The binder covers the exposed edge of a β-sheet and parts of the flanking helices on an L,D-transpeptidase catalytic domain protein from Leptospira. Nothing here was measured: the structures and all effects on binding come from computation.

Target sequence: MYKLDEFHSILVTKIAAGALGHRVKDKSWTIFGVRACSIQMKQGESLFIKTENTFNKYDDLLCILRGDEMKCFHGTVDPGRKYTDTPMNPNGCAHLLNGLHWFKKGPHKGFPAFNQAKPVNIWRDRNRNNENDDGFEEEGFFGIDIHYGSGNRNKIEGWSAGCINTLGDRNSSAWRDFRNTLYSCDQPDFDGLYPLIVTNFPEDAE

Starting minibinder, 71 residues: MVEEKKRFEIYFPDGGIIPIRIVTFRNKKGEEKKFTLRFRISDEEIKKVKTVEEYRALLRRYIEEEVKRLN

Predicted structure:
């Protein structure tokens, strides 16, 4: 587990350097999707803990960082049960691989959100066991968006078809702040684009 | 002079948020002082805050009070 300053430092330096080749920029937002991560309050401390990567739950963390600013949102980078069990693609649901992906402003079902700006790297769950054990990976445009989710942390089911979601519906304070914070920045370090770094919970921070 | 060195927000699943601010200032004796402002704002309270400017004003009031206590 990590305290707030430890977690922030890990994202700003180690994770950003591994994906972008540099630390988090002072003038542009960088989005982090941290698998199996949650925040708990213990004795007035905010602790970043590893969760079990529970299928069909909002058990991931979305963090946006710019300079000395950080906002953390519960969410998910994994598809829900509906699309894992009955995928729209016959080769299985798209799951983002760890690493760097690029997004831009754009609509989701007519509402402001974020769309792929460049090809992303995914794996597909061809045997429908929610594991990357089929060896089926591809790069491309798959309609993967970053958008609002549901208000039920324990149930993703029909809300994620390979997309990245914050916990909360379209009108939630969390989604609105996530969207508005990013939309208000012209992203000068990234040519108007939003980098998303997908990573696992950092295990060995020395 | 009062400086906010770091600005963090944490959104919890129940709709509450925790703003965290690391603040430095120079006291009456000219010494540099540092404190961390950290508190929970309930979902009910945050819904009453209509604009970003109102939110910043709320946090500034808390910061100013703590500066007075430490001055």
């Amino acid at each position: 587990m990590y305290k707030l300053d430890e977690f922030h430092s890990i994202l700003v330096t180690k994770i950003a350097a591994g994906a972008l080749g540099h630390r988090v920029k002072d003038k542009s937002w960088t989005i982090f999707g941290v698998r199996a991560c949650s925040i708990q309050m213990k004795q007035g401390e905010s602790l970043f803990i590893k969760t079990e990567n529970t299928f069909n739950k909002y058990d991931d963390l979305l963090c946006i960082l710019r300079g000395d600013e950080m906002k953390c949102f519960h969410g998910t980078v994994d598809p829900g049960r509906k699309y894992t069990d009955t995928p729209m693609n016959p080769n299985g649901c798209a799951h983002l691989l760890n690493g760097l992906h690029w997004f831009k402003k754009g609509p989701h079902k007519g509402f402001p959100a974020f769309n792929q700006a460049k090809p992303v790297n995914i794996w597909r769950d061809r045997n429908r066991n929610n594991e990357n054990d089929d060896g089926f990976e591809e790069e491309g445009f798959f309609g993967i968006d970053i958008h609002y989710g549901s208000g039920n942390r324990n149930k993703i089911e029909g809300w994620s078809a390979g997309c990245i979601n914050t916990l909360g519906d379209r009108n939630s304070s969390a989604w609105r702040d996530f969207r508005n914070t990013l939309y208000s920045c012209d992203q000068p370090d990234f040519d108007g684009l939003y980098p998303l770094i997908v990573t696992n919970f950092p295990e060995d921070a020395e | 002079m009062v400086e906010e060195k770091k600005r963090f927000e944490i959104y919890f699943p129940d709709g509450g948020i925790i703003p965290i601010r690391i603040v430095t200032f120079r006291n009456k004796k000219g010494e540099e002082k540092k404190f961390t402002l950290r508190f929970r704002i309930s979902d009910e309270e945050i819904k009453k805050v209509k604009t970003v400017e109102e939110y910043r004003a709320l946090l500034r009031r808390y910061i100013e009070e703590e500066v007075k206590r430490l001055n």

The binder's first strand, from Arg7 to Tyr11, pairs through backbone hydrogen bonds with target Asp68, Met70 and Cys72. Each candidate carries mutations in the binder and is compared with the parent, the best design up to that point.

Candidate 1 changes Arg7 to Asp. The arginine forms backbone hydrogen bonds with target Asp68 and Met70 and a salt bridge with Glu69. Predicted affinity decreases sharply, and the binder cannot be placed reliably. A carboxylate beside two acidic target residues probably replaces attraction with repulsion.

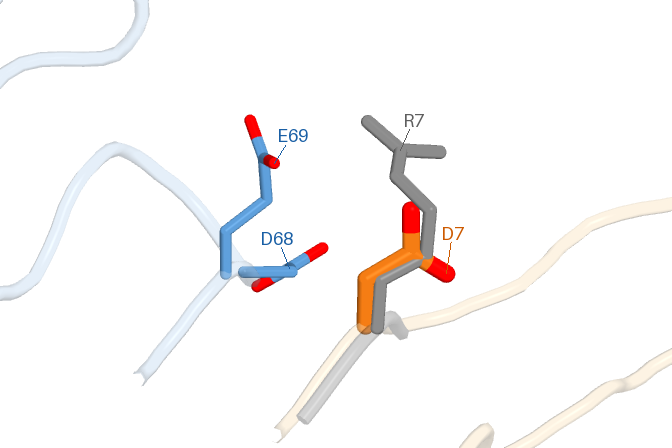
Arg7 to Asp beside target Asp68 and Glu69, with the old side chain gray, the new one orange and target residues blue. These views use one predicted model apiece and draw its polar contacts as dashes; the text follows the consensus of the predictions, so the two can differ.

Candidate 2 combines Tyr11 to Arg, Pro13 to Gly and Ile22 to Met. Tyr11 lies against target Phe73, Ser173 and Ala174 and hydrogen-bonds to Asp177. Pro13, in the following loop, meets target His74, Arg153 and Leu167, while Ile22 grazes Asp5. The calculation strongly disfavors the set and finds no dependable binding mode. Losing the aromatic ring and loosening the loop are both plausible causes.

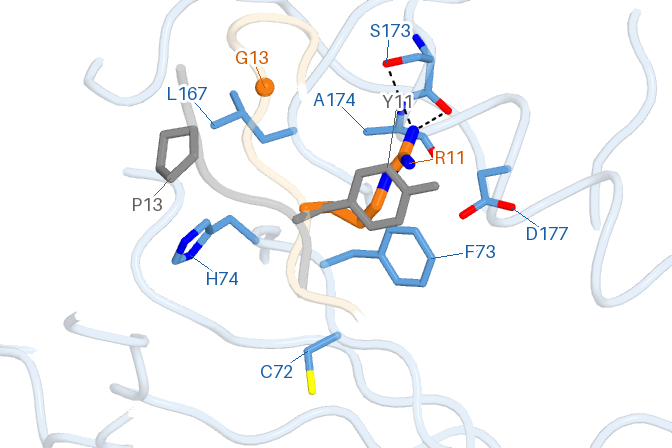
Tyr11 to Arg and Pro13 to Gly, with target Phe73, His74, Leu167 and Asp177 among the residues drawn.

Candidate 3 changes Arg7 to Gln, removing the charge that pairs with target Glu69. Predicted affinity decreases. Glutamine keeps the backbone bonds but loses the Glu69 contact, and binder Lys6 gains a salt bridge to target Asp5. The penalty is smaller than with aspartate, consistent with this acidic patch preferring a positive side chain to a neutral one, and either to a negative one.

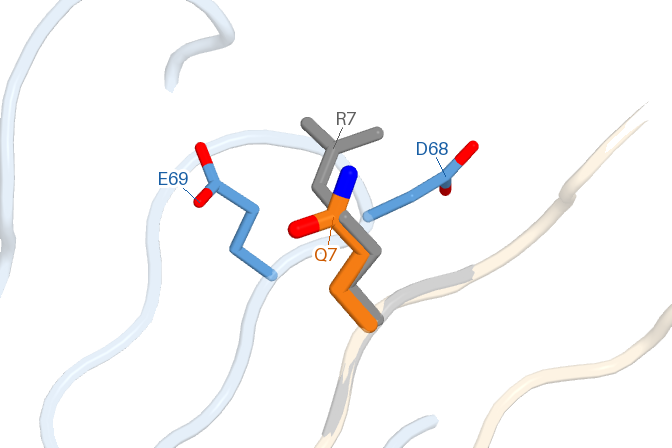
Arg7 to Gln near target Asp68 and Glu69.

In candidate 4, the mutation is Lys6 to Arg, at a strand position in light contact with target Asp5, His8 and Asp68. It is disfavored by the calculation, and the binder's placement becomes uncertain. The charge is conserved, and the parent's contacts offer no explanation.

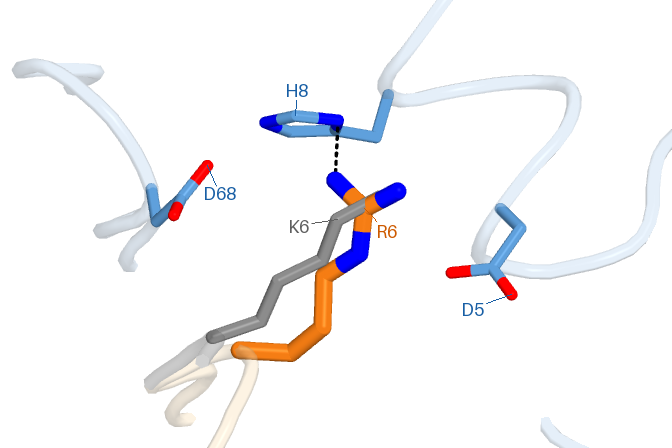
Lys6 to Arg with target Asp5, His8 and Asp68.

Candidate 5 carries Lys6 to Glu, Phe8 to His and Glu9 to Gln. Lys6 borders acidic target residues, Phe8 rests against target Leu4, His8 and Met70, and the Glu9 backbone pairs with Met70 and Cys72. Predicted affinity decreases, with no reliable model of the complex. The charge reversal or the more polar ring on a largely hydrophobic patch could be responsible.

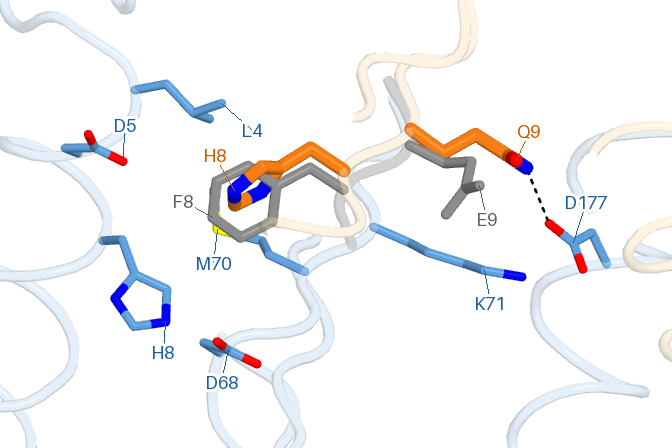
Phe8 to His and Glu9 to Gln near target Leu4, His8, Met70 and Lys71.

Candidate 6 introduces Lys6 to Thr, Glu9 to Gly and Ile22 to Phe. Glu9 is central to the paired strand, whereas the other two only brush the target around Asp5. The combination is heavily disfavored by the calculation, which settles on no clear position for the binder. Glycine may destabilize the strand, although its effect is not isolated.

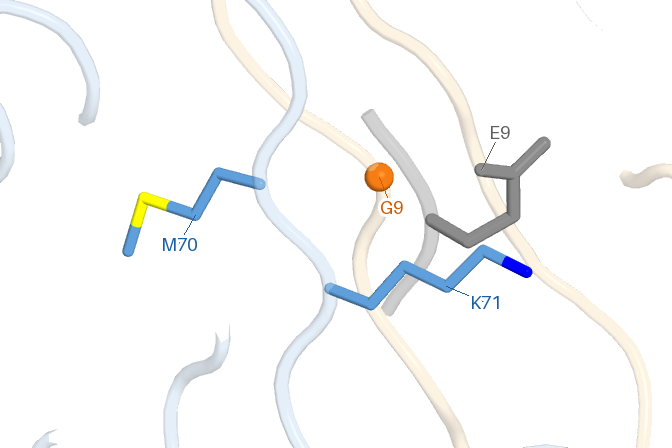
Glu9 to Gly opposite target Met70 and Lys71.

Candidate 7 changes Phe8 to Pro, replacing the ring that covers target Leu4, His8 and Met70. Predicted affinity decreases steeply, and no trustworthy complex emerges. Proline lacks an amide hydrogen and restricts the backbone, so it likely distorts the pairing strand.

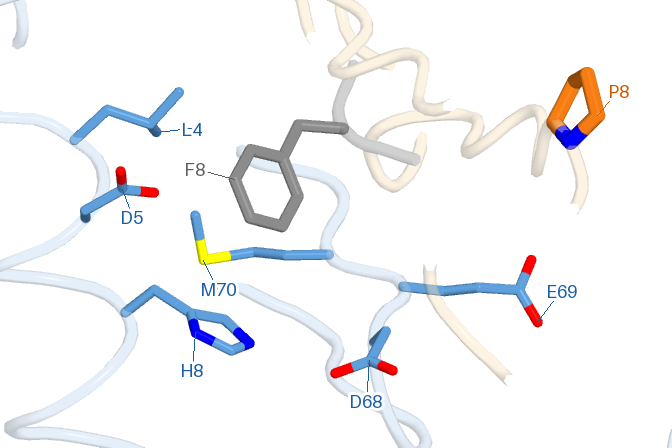
Phe8 to Pro, overlaid on the parent's pose, near target Leu4, His8 and Met70.

Candidate 8 combines Lys5 to His, Pro13 to Glu and Ile22 to Arg. Lys5 and Ile22 skim target Asp68 and Asp5, respectively, and Pro13 sits against His74, Arg153 and Leu167. The calculation disfavors this set by a wide margin and leaves the binding mode unresolved. Proline may be needed to shape the loop, but the other mutations could also contribute.

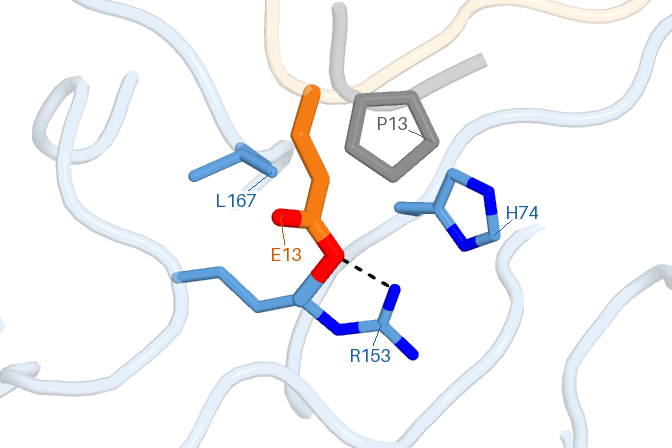
Pro13 to Glu with target His74, Arg153 and Leu167.

Candidate 9 carries Lys34 to Thr and Phe35 to Glu in the third strand, and Tyr55 to Asn in the second helix. None of the old residues touches the target consistently. Predicted affinity increases greatly, and this becomes the parent. Asn55 lightly contacts target Lys71 and Asp177. Binder Glu9 gains a salt bridge to Lys71 while approaching the like charge of Asp177, and binder Lys47 gains a backbone hydrogen bond with target Arg176. The salt bridge from binder Arg7 to target Glu69 is lost. The binder may be settling differently against the target helix, though no single mutation can be credited.

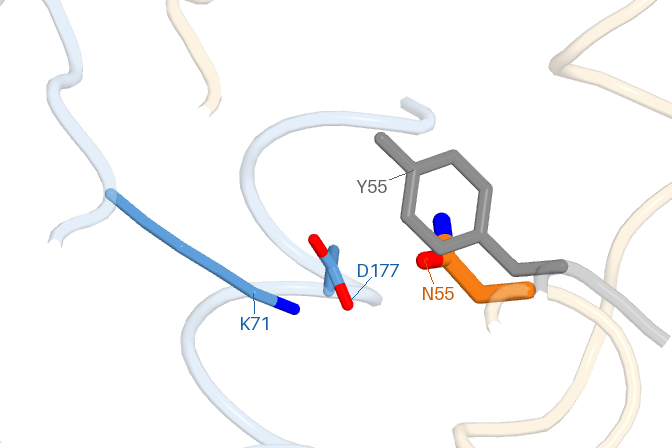
Tyr55 to Asn near target Lys71 and Asp177, with the old binder overlaid on the new pose.

Candidate 10 makes Arg7 to Lys, Glu9 to Lys and Thr51 to Val. In the parent, Arg7 contributes backbone bonds, Glu9 pairs with target Lys71, and the loop residue Thr51 grazes target Asn180. The result is a decrease in predicted affinity. Lys7 touches target Glu69, and Lys9 forms a salt bridge with Asp177 but sits near the positive Lys71. Val51 makes no lasting contact, and binder Lys47 loses its bond to target Arg176. Reversing the charge at position 9 appears to trade one repulsion for another, so the cost may lie elsewhere.

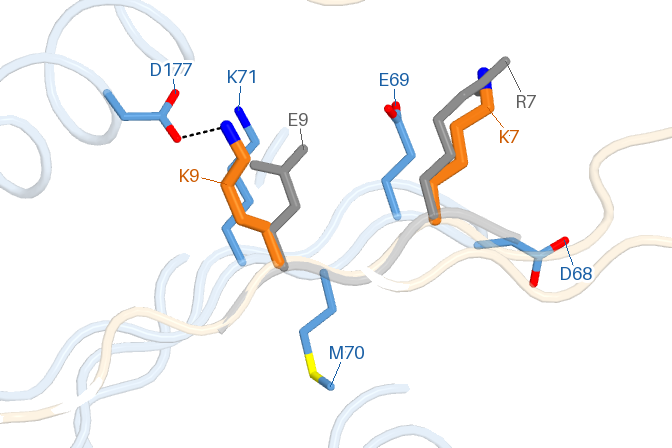
Glu9 to Lys and Arg7 to Lys with target Glu69, Lys71 and Asp177.

Candidate 11 changes Asp43 to Val in the first helix, where the aspartate just reaches target Ser173. The calculation disfavors it. Valine loses that contact, binder Ile46 gains a backbone hydrogen bond with Ser173, and binder Pro13 leaves target Leu167. Aspartate may better suit this position near the start of a helix, where valine is generally a poor fit.

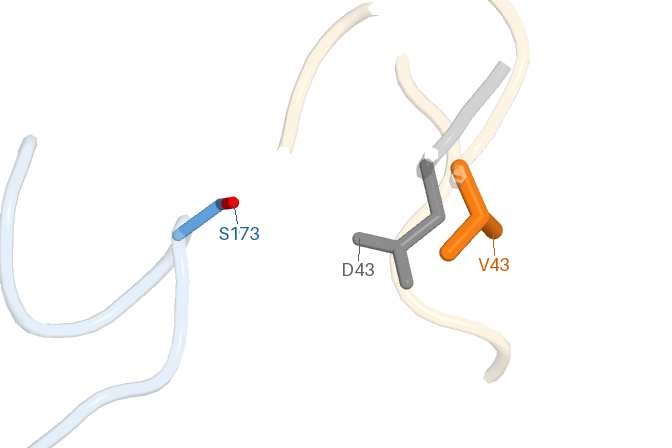
Asp43 to Val near target Ser173.

Candidate 12 combines Pro13 to Thr, Ile46 to Val and Asn55 to Phe. Pro13 meets target His74, Arg153 and Leu167, Ile46 leans on Ser173, and Asn55 brushes Lys71 and Asp177. A large decrease in predicted affinity follows. Thr13 retains only Leu167, Val46 scarcely reaches Ser173, and Phe55 has no stable contact. Binder Lys47 and Lys50 lose their backbone bonds with target Arg176 and Asn180, suggesting that both the loop and the helical region fit less closely.

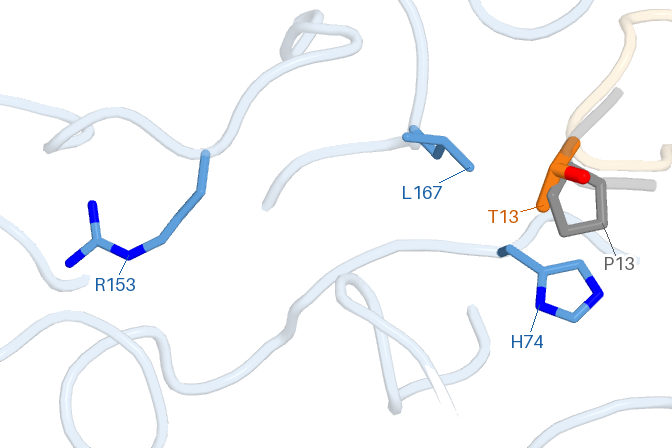
Pro13 to Thr with target His74, Arg153 and Leu167.

Candidate 13 changes Ile18 to Val in the second strand, shortening a side chain that rests on target Met41. It is favored by the calculation and is carried forward. Valine makes no persistent target contact, so the modelled contacts do not account for the gain.

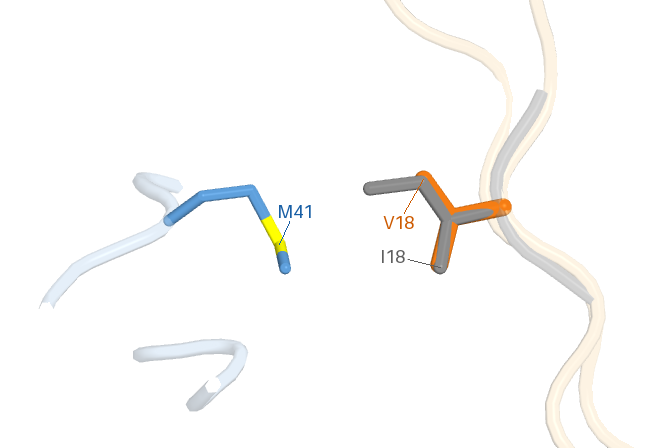
Ile18 to Val beside target Met41.

Candidate 14 changes Lys5 to Glu, at a position on the fringe of target Asp68. Predicted affinity decreases substantially. Glutamate keeps the same light contact, and the likely cost is a negative charge near the target's acidic patch.

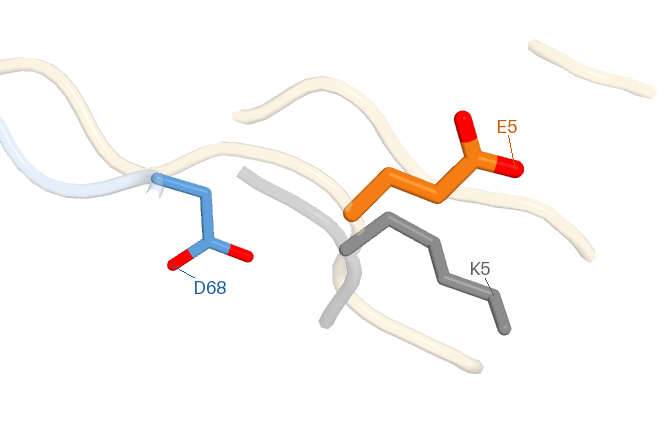
Lys5 to Glu beside target Asp68.

Candidate 15 changes Phe12 to Leu, at the end of the first strand, where the ring lies on target Ile39 and Met41. Predicted affinity increases, making this the parent. Leucine only grazes target Met41 and His74, binder Val18 now lies against Met41, and binder Pro13 loses target Leu167. The smaller side chain may let the neighboring strand move closer.

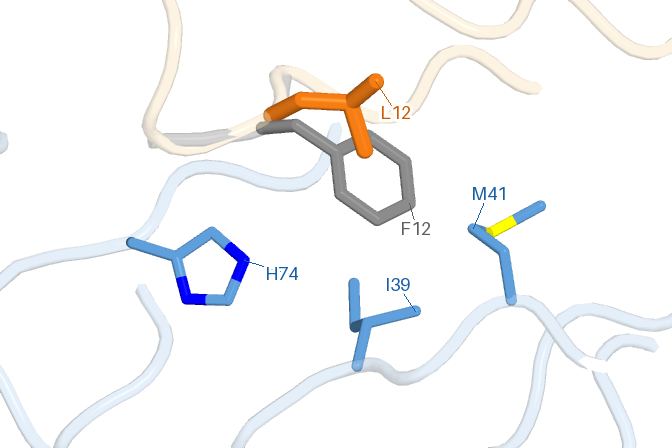
Phe12 to Leu with target Ile39, Met41 and His74.

Candidate 16 carries Phe8 to Val, Glu9 to Asn and Ile63 to Val. Phe8 covers target Leu4, His8 and Met70, Glu9 lies between target Lys71 and Asp177, and Ile63, in the second helix, has no regular target contact. The calculation favors the set, and it is retained. Val8 keeps Leu4 and Met70, while Asn9 keeps the backbone bonds and sheds both the salt bridge and the repulsion. Valine's preference for strands or the neutral amide may help, but their effects are not separated.

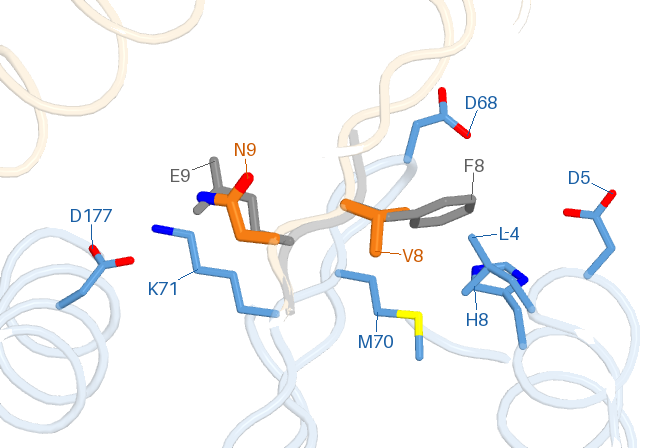
Glu9 to Asn and Phe8 to Val near target Leu4, Met70, Lys71 and Asp177.

Candidate 16, which also inherits the mutations of candidates 9, 13 and 15, is the best design overall. Its interface is modelled with confidence, and its predicted affinity is far above that of the start.

Final sequence: MVEEKKRVNIYLPDGGIVPIRIVTFRNKKGEEKTETLRFRISDEEIKKVKTVEENRALLRRYVEEEVKRLN

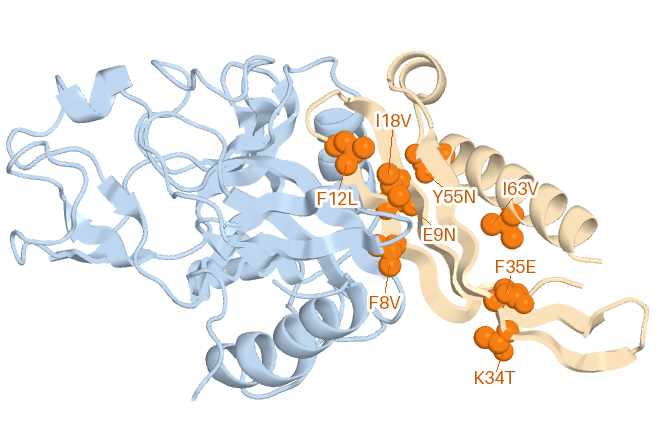
The final complex, with the target pale blue, the binder pale orange and side chains that differ from the start as orange spheres.

Against this target, the predictions favor a regular strand at binder positions 7 to 11, paired with target Asp68, Met70 and Cys72. They favor positive residues at its start: Lys5 near target Asp68, and Lys6 and Arg7, which in the final model form salt bridges with Asp5 and Glu69. Aliphatic side chains suit the hydrophobic patches, with binder Val8 and Ile20 on target Leu4, Ile10 on Ile39, and Leu12 and Val18 by Met41. Neutral Asn9 is accommodated between opposite target charges. Binder Tyr11, against target Phe73 and Asp177, and Pro13, against His74 and Arg153, appear worth keeping, although they were replaced only in combinations. Backbone bonds from binder Lys47 and Lys50 to the target helix bearing Arg176 and Asn180 extend the interface. The calculation disfavors acids at binder positions 5 and 7, arginine at 6, valine at 43, and proline, or possibly glycine, within the pairing strand.